The target was a peptidase S24/S26A/S26B/S26C domain-containing protein from Sodalis.

Target sequence: MYSILGRMVMREMMEQGVDLNALVSASAATYYMRSGSSSVNAGIREGALLVVDCSVTPVHGSIVIAAVNGRYVMRRLLLRERPALQHLDKLNDLIDTESLENEQQDGDAAIFGVITYIINDARSKKFDDNPCM

Starting minibinder: EEIRVLGLLMHFEDGISTVEINFVDADDNRVELELVFDENRDIAEVELEGEGLDEDAVRREAAEQLREFRRDFPLFAEAFDRLIEELEQ

Predicted complex (target, then binder):
Amino acid sequence: MYSILGRMVMREMMEQGVDLNALVSASAATYYMRSGSSSVNAGIREGALLVVDCSVTPVHGSIVIAAVNGRYVMRRLLLRERPALQHLDKLNDLIDTESLENEQQDGDAAIFGVITYIINDARSKKFDDNPCM
Amino acid sequence: EEIRVLGLLMHFEDGISTVEINFVDADDNRVELELVFDENRDIAEVELEGEGLDEDAVRREAAEQLREFRRDFPLFAEAFDRLIEELEQ
Repeated sequence: MYSILGRMVMREMMEQGVDLNALVSASAATYYMRSGSSSVNAGIREGALLVVDCSVTPVHGSIVIAAVNGRYVMRRLLLRERPALQHLDKLNDLIDTESLENEQQDGDAAIFGVITYIINDARSKKFDDNPCM
Repeated sequence: EEIRVLGLLMHFEDGISTVEINFVDADDNRVELELVFDENRDIAEVELEGEGLDEDAVRREAAEQLREFRRDFPLFAEAFDRLIEELEQ
């Protein structure tokens, strides 16, 4: 059972193999990060491999790595009335970009990278099964 | 290229806690540099494990990787600048 696309791509892939760096568009601005925690809302399991791209321009809803009080945090960028960094699961937990402004002059959030891919190990030891019967 | 970076991996748990850089040559000899940060963004531990690669070449490549990483993640800049100076001695 082969599609026309599958047949043509399979010939090229059989000669080259699958290169994950090419698949995620890896570059000098690409970093890899293992998550020590989980987020149900973001689809991150503990131990996931995250691809961080420092060259991508964040947009509303991007999961970003940002600096807050001298520490890197991973949060969702909201670009509504004013920019905020939302906790990935506690949606009412917001960090106003004005608190970041105290260490920067123009008030923009100090964002260093965008999470572009989340790679979960399907054999993860922790399984967040919710609901109960 | 004789020595290349196989990967740079951060560990994230309430901040960036470790950075690991893996080096490899054409013969699949491998060396790993591991940095462990304390709660003050200082490097608490530096470990270099493995053999079979030219240590001076590994040190130069590590310094280059840390320079690139430091530009993209500048909170560690002061600690990395000190480590880079030591690597290039």

Every structure and outcome we'll discuss was predicted computationally rather than measured.

## Trial 1: E13L and I16W

Let's begin in a binder loop, where E13 rested against target G36 and I16 against target Y72. Together, E13L and I16W were predicted to be strongly deleterious. No reliable bound arrangement emerged, so the contacts couldn't tell us why. The starting design remained the parent, our best so far.

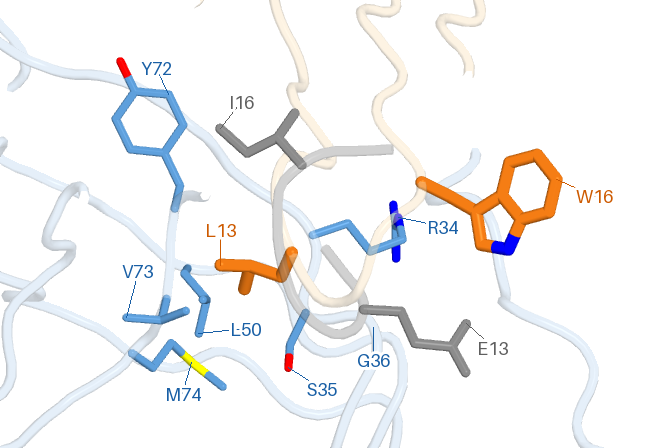
E13L and I16W near target G36 and Y72, with old side chains in gray, new ones in orange and target residues in blue. In every panel, a dashed line is a polar contact in that particular model; the text follows the consensus of the predictions, so the two can differ.

## Trial 2: M10Q and P74W

Next came M10Q and P74W. In the binder's first strand, M10 touched target Y31 and M33 and made backbone hydrogen bonds to Y32 and R34. In its second helix, P74 met target F112. The modelled interaction got much weaker, with no dependable placement. Polar glutamine may have suited those hydrophobic neighbors poorly, though the bulky tryptophan was also a suspect.

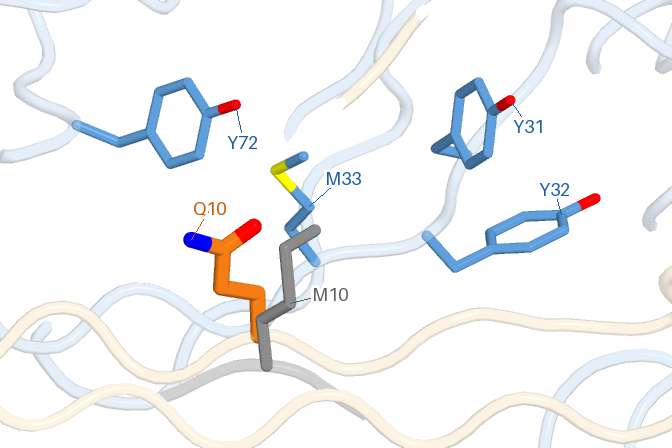
M10Q beside target Y31, Y32 and M33.

## Trial 3: E13P and D72S

E13P changed the residue beside target G36, while D72S replaced a first-helix aspartate that hydrogen-bonded to target Y31 and touched C54. The pair was expected to reduce affinity sharply. Its contacts were uncertain, but proline might have distorted the loop, or serine fallen short of the tyrosine.

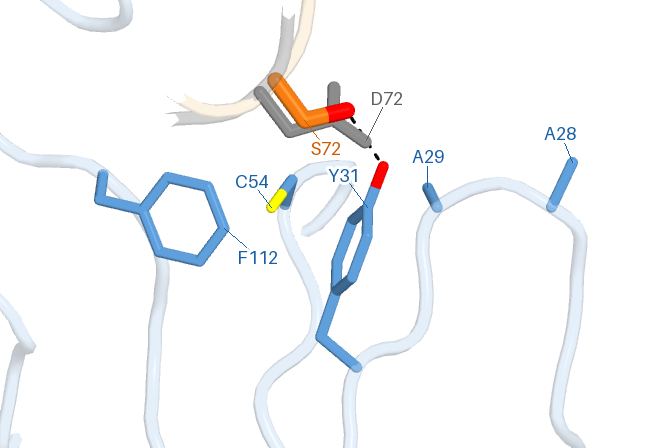
D72S near target Y31, C54 and F112.

## Trial 4: E13A and L75M

E13A, again beside target G36, came with L75M in the second helix. That leucine lay against target A67, G70, R71 and Y72. These substitutions were predicted to destabilize the complex greatly, and without a credible docked structure the cause stayed open.

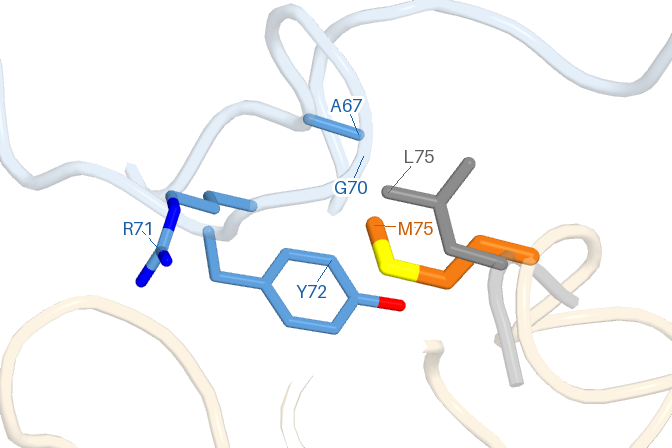
L75M among target A67, G70, R71 and Y72.

## Trial 5: L8F and F12A

Now consider L8F and F12A in the first strand. Binder L8 only grazed target Y31 and Y32, whereas F12 nestled among target M33, Y72, V73 and M74. The predicted effect was severely deleterious, and the binder could not be placed reliably. Losing the ring probably emptied a hydrophobic site, although L8F may have contributed.

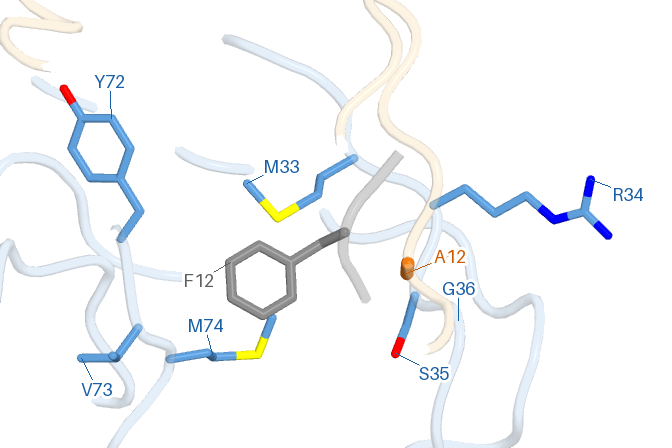
F12A laid onto the parent's pose, near target M33, Y72, V73 and M74.

## Trial 6: R41Y and L75E

R41Y replaced a loop arginine that hydrogen-bonded to the backbone of target G70, and L75E put a charge where leucine had covered target A67 and G70 through Y72. The modelled interaction got weaker. The new tyrosine lay against target R71 and Y72, bonding to the latter's backbone, while the glutamate touched only G70 and Y72. Binder D14 also lost its hydrogen bond to target R71. Those losses perhaps outweighed the gains.

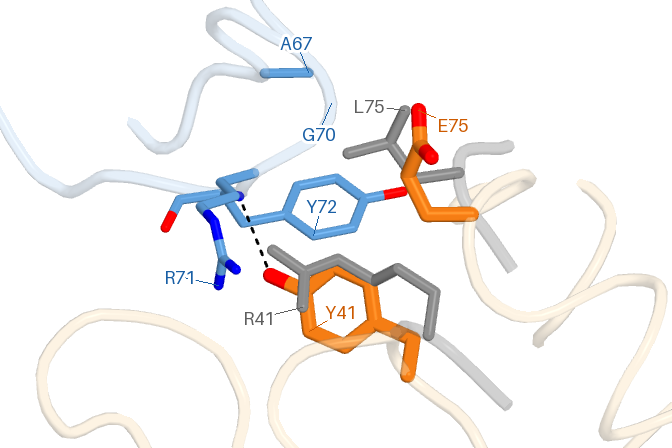
R41Y and L75E around target A67, G70, R71 and Y72.

## Trial 7: F12N and L75Y

What about F12N with L75Y? The phenylalanine had occupied the site around target M33 and M74, and the leucine the surface by target A67 and Y72. This combination was expected to reduce affinity greatly. No trustworthy arrangement resulted, but small, polar asparagine was plausibly a poor stand-in for an aromatic ring.

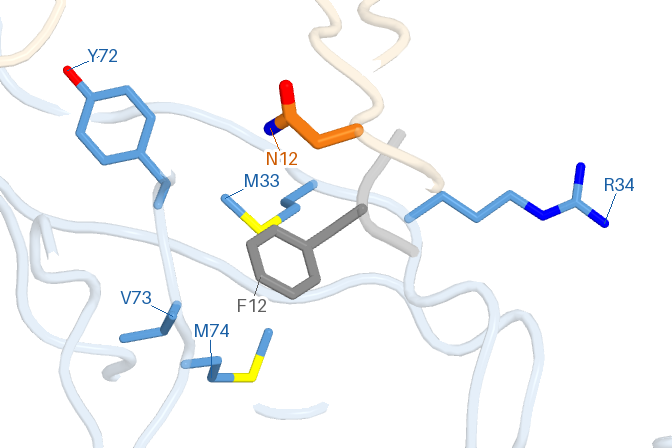
F12N superimposed on the parent's pose, beside target M33, Y72 and M74.

## Trial 8: M10I and E13D

M10I changed the side chain against target Y31 and M33, and E13D shortened the one by target G36. The pair was predicted to stabilize the complex, and both substitutions entered the new parent.

Each position kept its partners. Elsewhere, binder F12 reached target I65, while binder D72 and F73 left target C54, and F73 lost a hydrogen bond to target Y72. Isoleucine favors strands and may have steadied this one, but we can't separate its effect from the aspartate's.

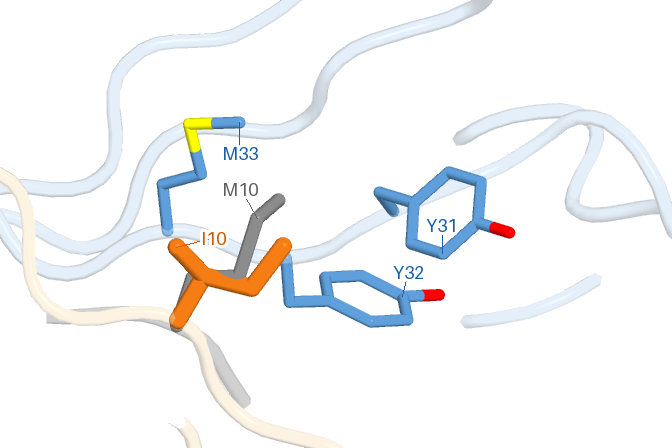
M10I alongside target Y31, Y32 and M33.

## Trial 9: R41E and F73A

R41E reversed the charge of the residue bonded to target G70, and F73A removed a loop ring that by now touched target Y31, Y72 and F112. This was predicted to be beneficial, so both were carried forward.

Binder E41 lay against target R71 and hydrogen-bonded to the backbone of Y72. The alanine still touched target Y72 and F112. Binder F69 and D72 now reached F112 too, and D72 regained target C54. Glutamate may have suited the nearby positive charge, and alanine may have let the first helix settle closer.

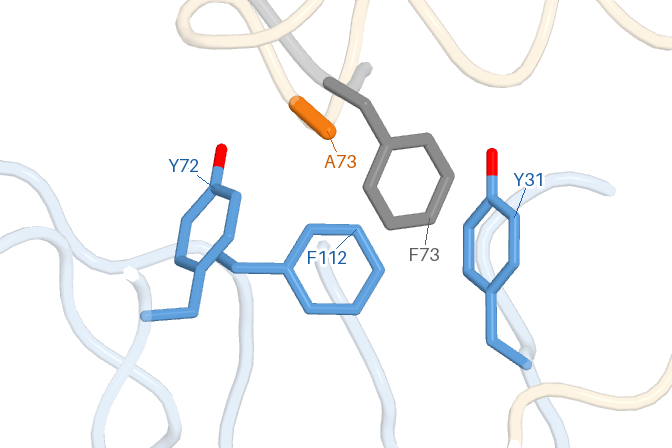
F73A near target Y31, Y72 and F112.

## Trial 10: E41R and A73L

E41R restored arginine where glutamate had met target R71 and Y72, and A73L enlarged the residue against target Y72 and F112. Compared with the new parent, the modelled interaction got far weaker. Arginine returned to target G70. Leucine kept alanine's partners, but the contacts just gained by binder F69 and D72 disappeared. Charge repulsion and crowding were both plausible causes.

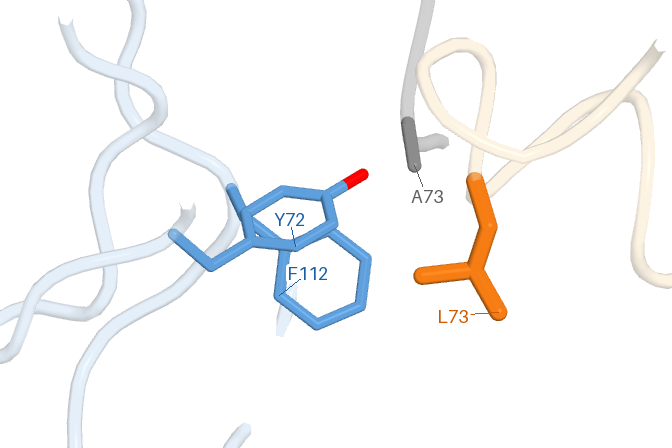
A73L beside target Y72 and F112.

## Trial 11: I10G and E41D

I10G removed the side chain lying on target Y31 and M33, while E41D shortened the acid bonded to target Y72. A large reduction in affinity was expected. Glycine preserved the backbone hydrogen bonds but lost the packing, and aspartate traded glutamate's contacts for a salt bridge with target R71. Apparently, strand pairing and complementary charge could not make up for those losses.

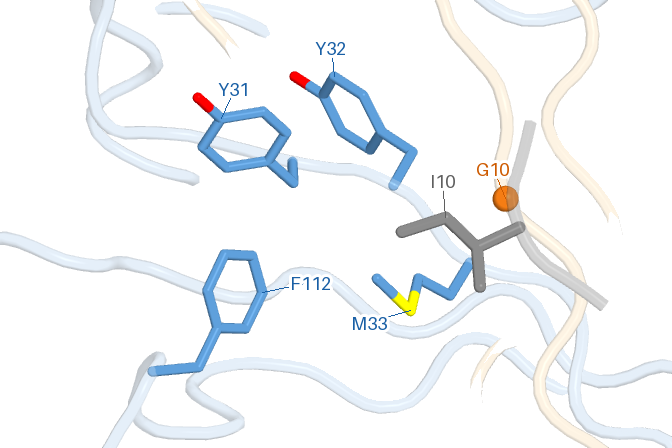
I10G near target Y31, Y32 and M33.

## Trial 12: I10P and E41D

The same E41D substitution, by target R71 and Y72, next accompanied I10P, where isoleucine had lain along target Y31 through R34. They were predicted to destabilize the complex severely. The binder shifted, and its D41 found no stable partner. Proline retained target M33 and R34 but lost Y31 and the bond to Y32, probably because it lacks the backbone hydrogen needed for full strand pairing.

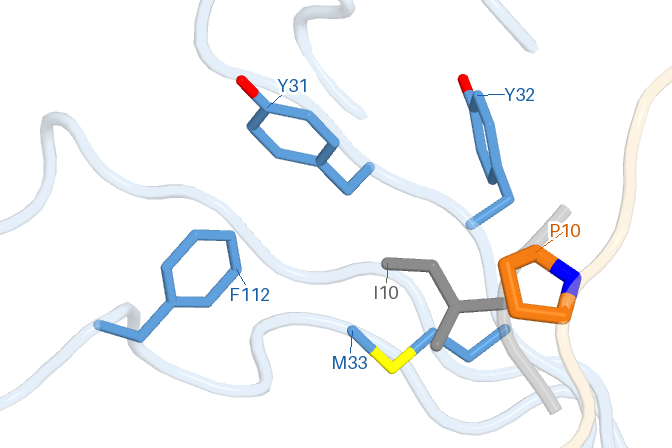
I10P next to target Y31, Y32 and M33.

## Trial 13: L9D and E68D

L9D replaced a first-strand leucine resting on target Y32 and M33, and E68D shortened a first-helix residue that merely brushed target Y31. The prediction was strongly deleterious, with no convincing bound structure. A charge on that hydrophobic surface seemed the likelier cause, though it wasn't tested alone.

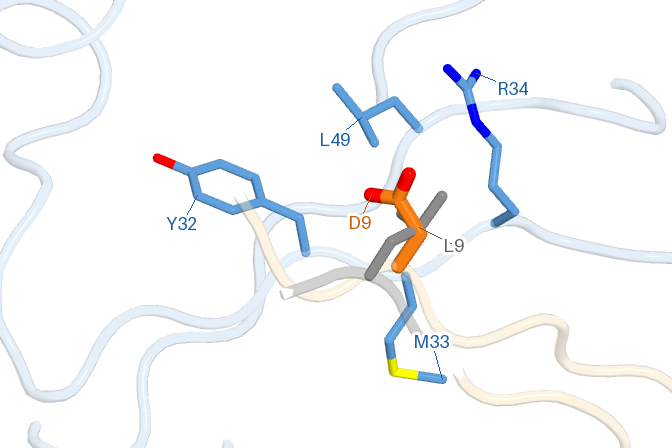
L9D among target Y32, M33, R34 and L49.

## Trial 14: L9V and E41R

L9V trimmed the same leucine on target Y32 and M33, while E41R removed the acid beside target R71 and Y72. This pair was expected to reduce affinity. Valine only skimmed target Y32 and R34, and arginine again turned to target G70. Shorter reach, the lost bond to target Y72, or both could have been responsible.

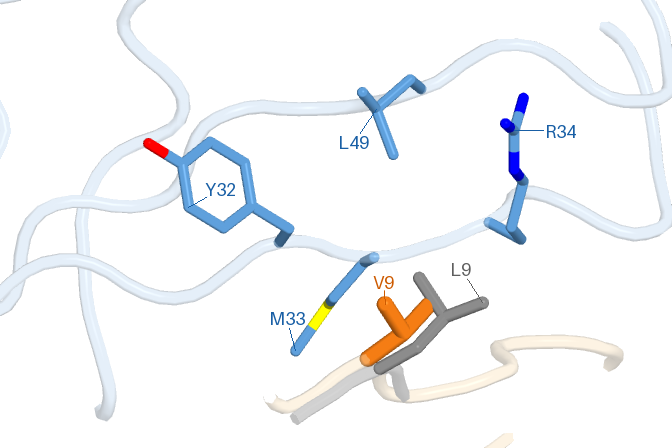
L9V near target Y32, M33 and R34.

## Trial 15: F12L and A73L

F12L replaced the ring among target M33, I65, Y72, V73 and M74, and A73L added bulk by target Y72 and F112. Together they were predicted to destabilize the complex. Binder L12 kept its backbone bonds, but its packing shrank to target M74. Binder G15 gained a hydrogen bond to target Y72 as binder E41 lost its own. Leucine probably underfilled the ring's site, though A73L may have shared the blame.

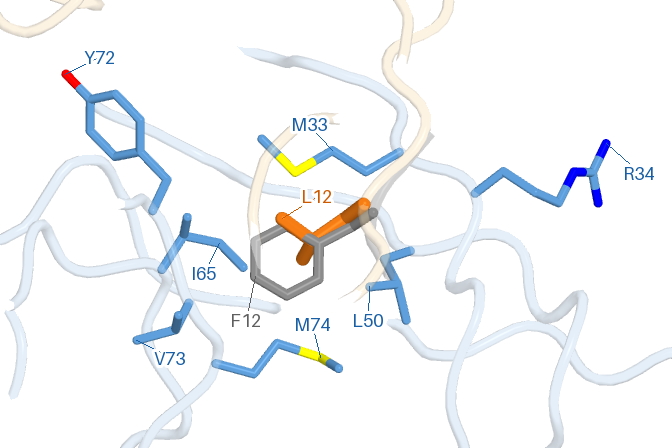
F12L among target M33, I65, Y72, V73 and M74.

## Trial 16: L9M and E68L

L9M lengthened the side chain on target Y32 and M33, and E68L replaced the acid that hardly reached target Y31. The result was predicted to be about neutral, so the parent was retained. Methionine additionally touched target R34 and L49, while binder L68 stayed peripheral. Why the extra contacts brought no clear gain wasn't evident.

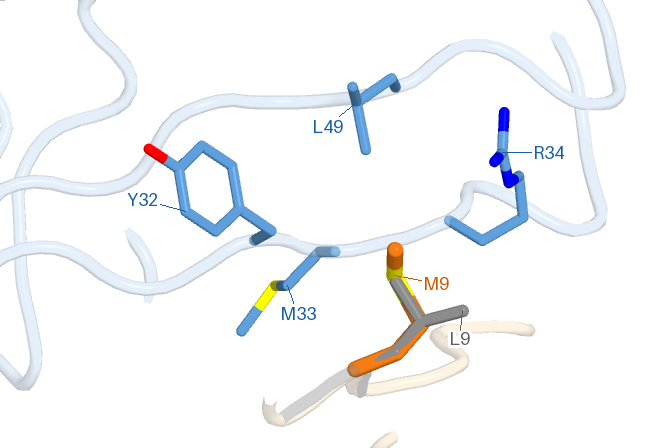
L9M beside target Y32, M33, R34 and L49.

## What the predictions favored

The best design came from trial 9 and carried M10I, E13D, R41E and F73A. Its modelled interaction was much stronger than the starting design's.

Final sequence: EEIRVLGLLIHFDDGISTVEINFVDADDNRVELELVFDENEDIAEVELEGEGLDEDAVRREAAEQLREFRRDAPLFAEAFDRLIEELEQ

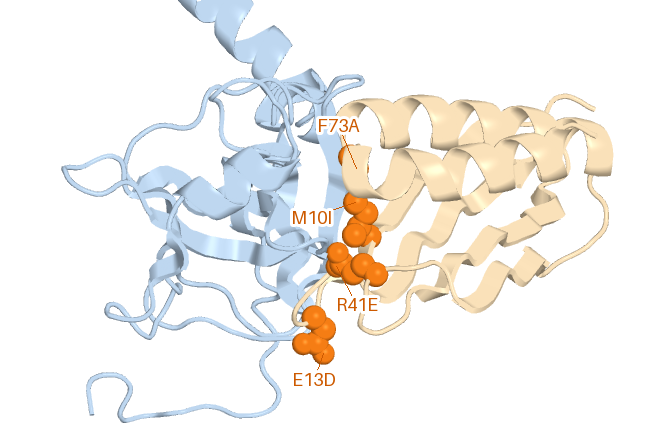
The final complex, with the target in pale blue, the binder in pale orange and the substituted side chains as orange spheres.

So what did this target want? The predictions favored a binder strand whose positions 10 and 12 paired with the backbone of target Y32, R34 and G36. That strand carried hydrophobic side chains: leucine or methionine at 9, isoleucine at 10, and phenylalanine at 12, with an acid following at 13.

Around target Y72, they favored binder I16, L75 and F76, plus a glutamate at 41 long enough to reach the target backbone. A small alanine at 73 went with binder F69 and D72 lying against target Y31 and F112.

Substitutions always came in pairs, so each preference is an inference. With that caution, the predictions argued against a short or charged residue at binder position 9, glycine, proline or glutamine at 10, losing the ring at 12, arginine or aspartate at 41, bulk at 73, and replacing the leucine at 75.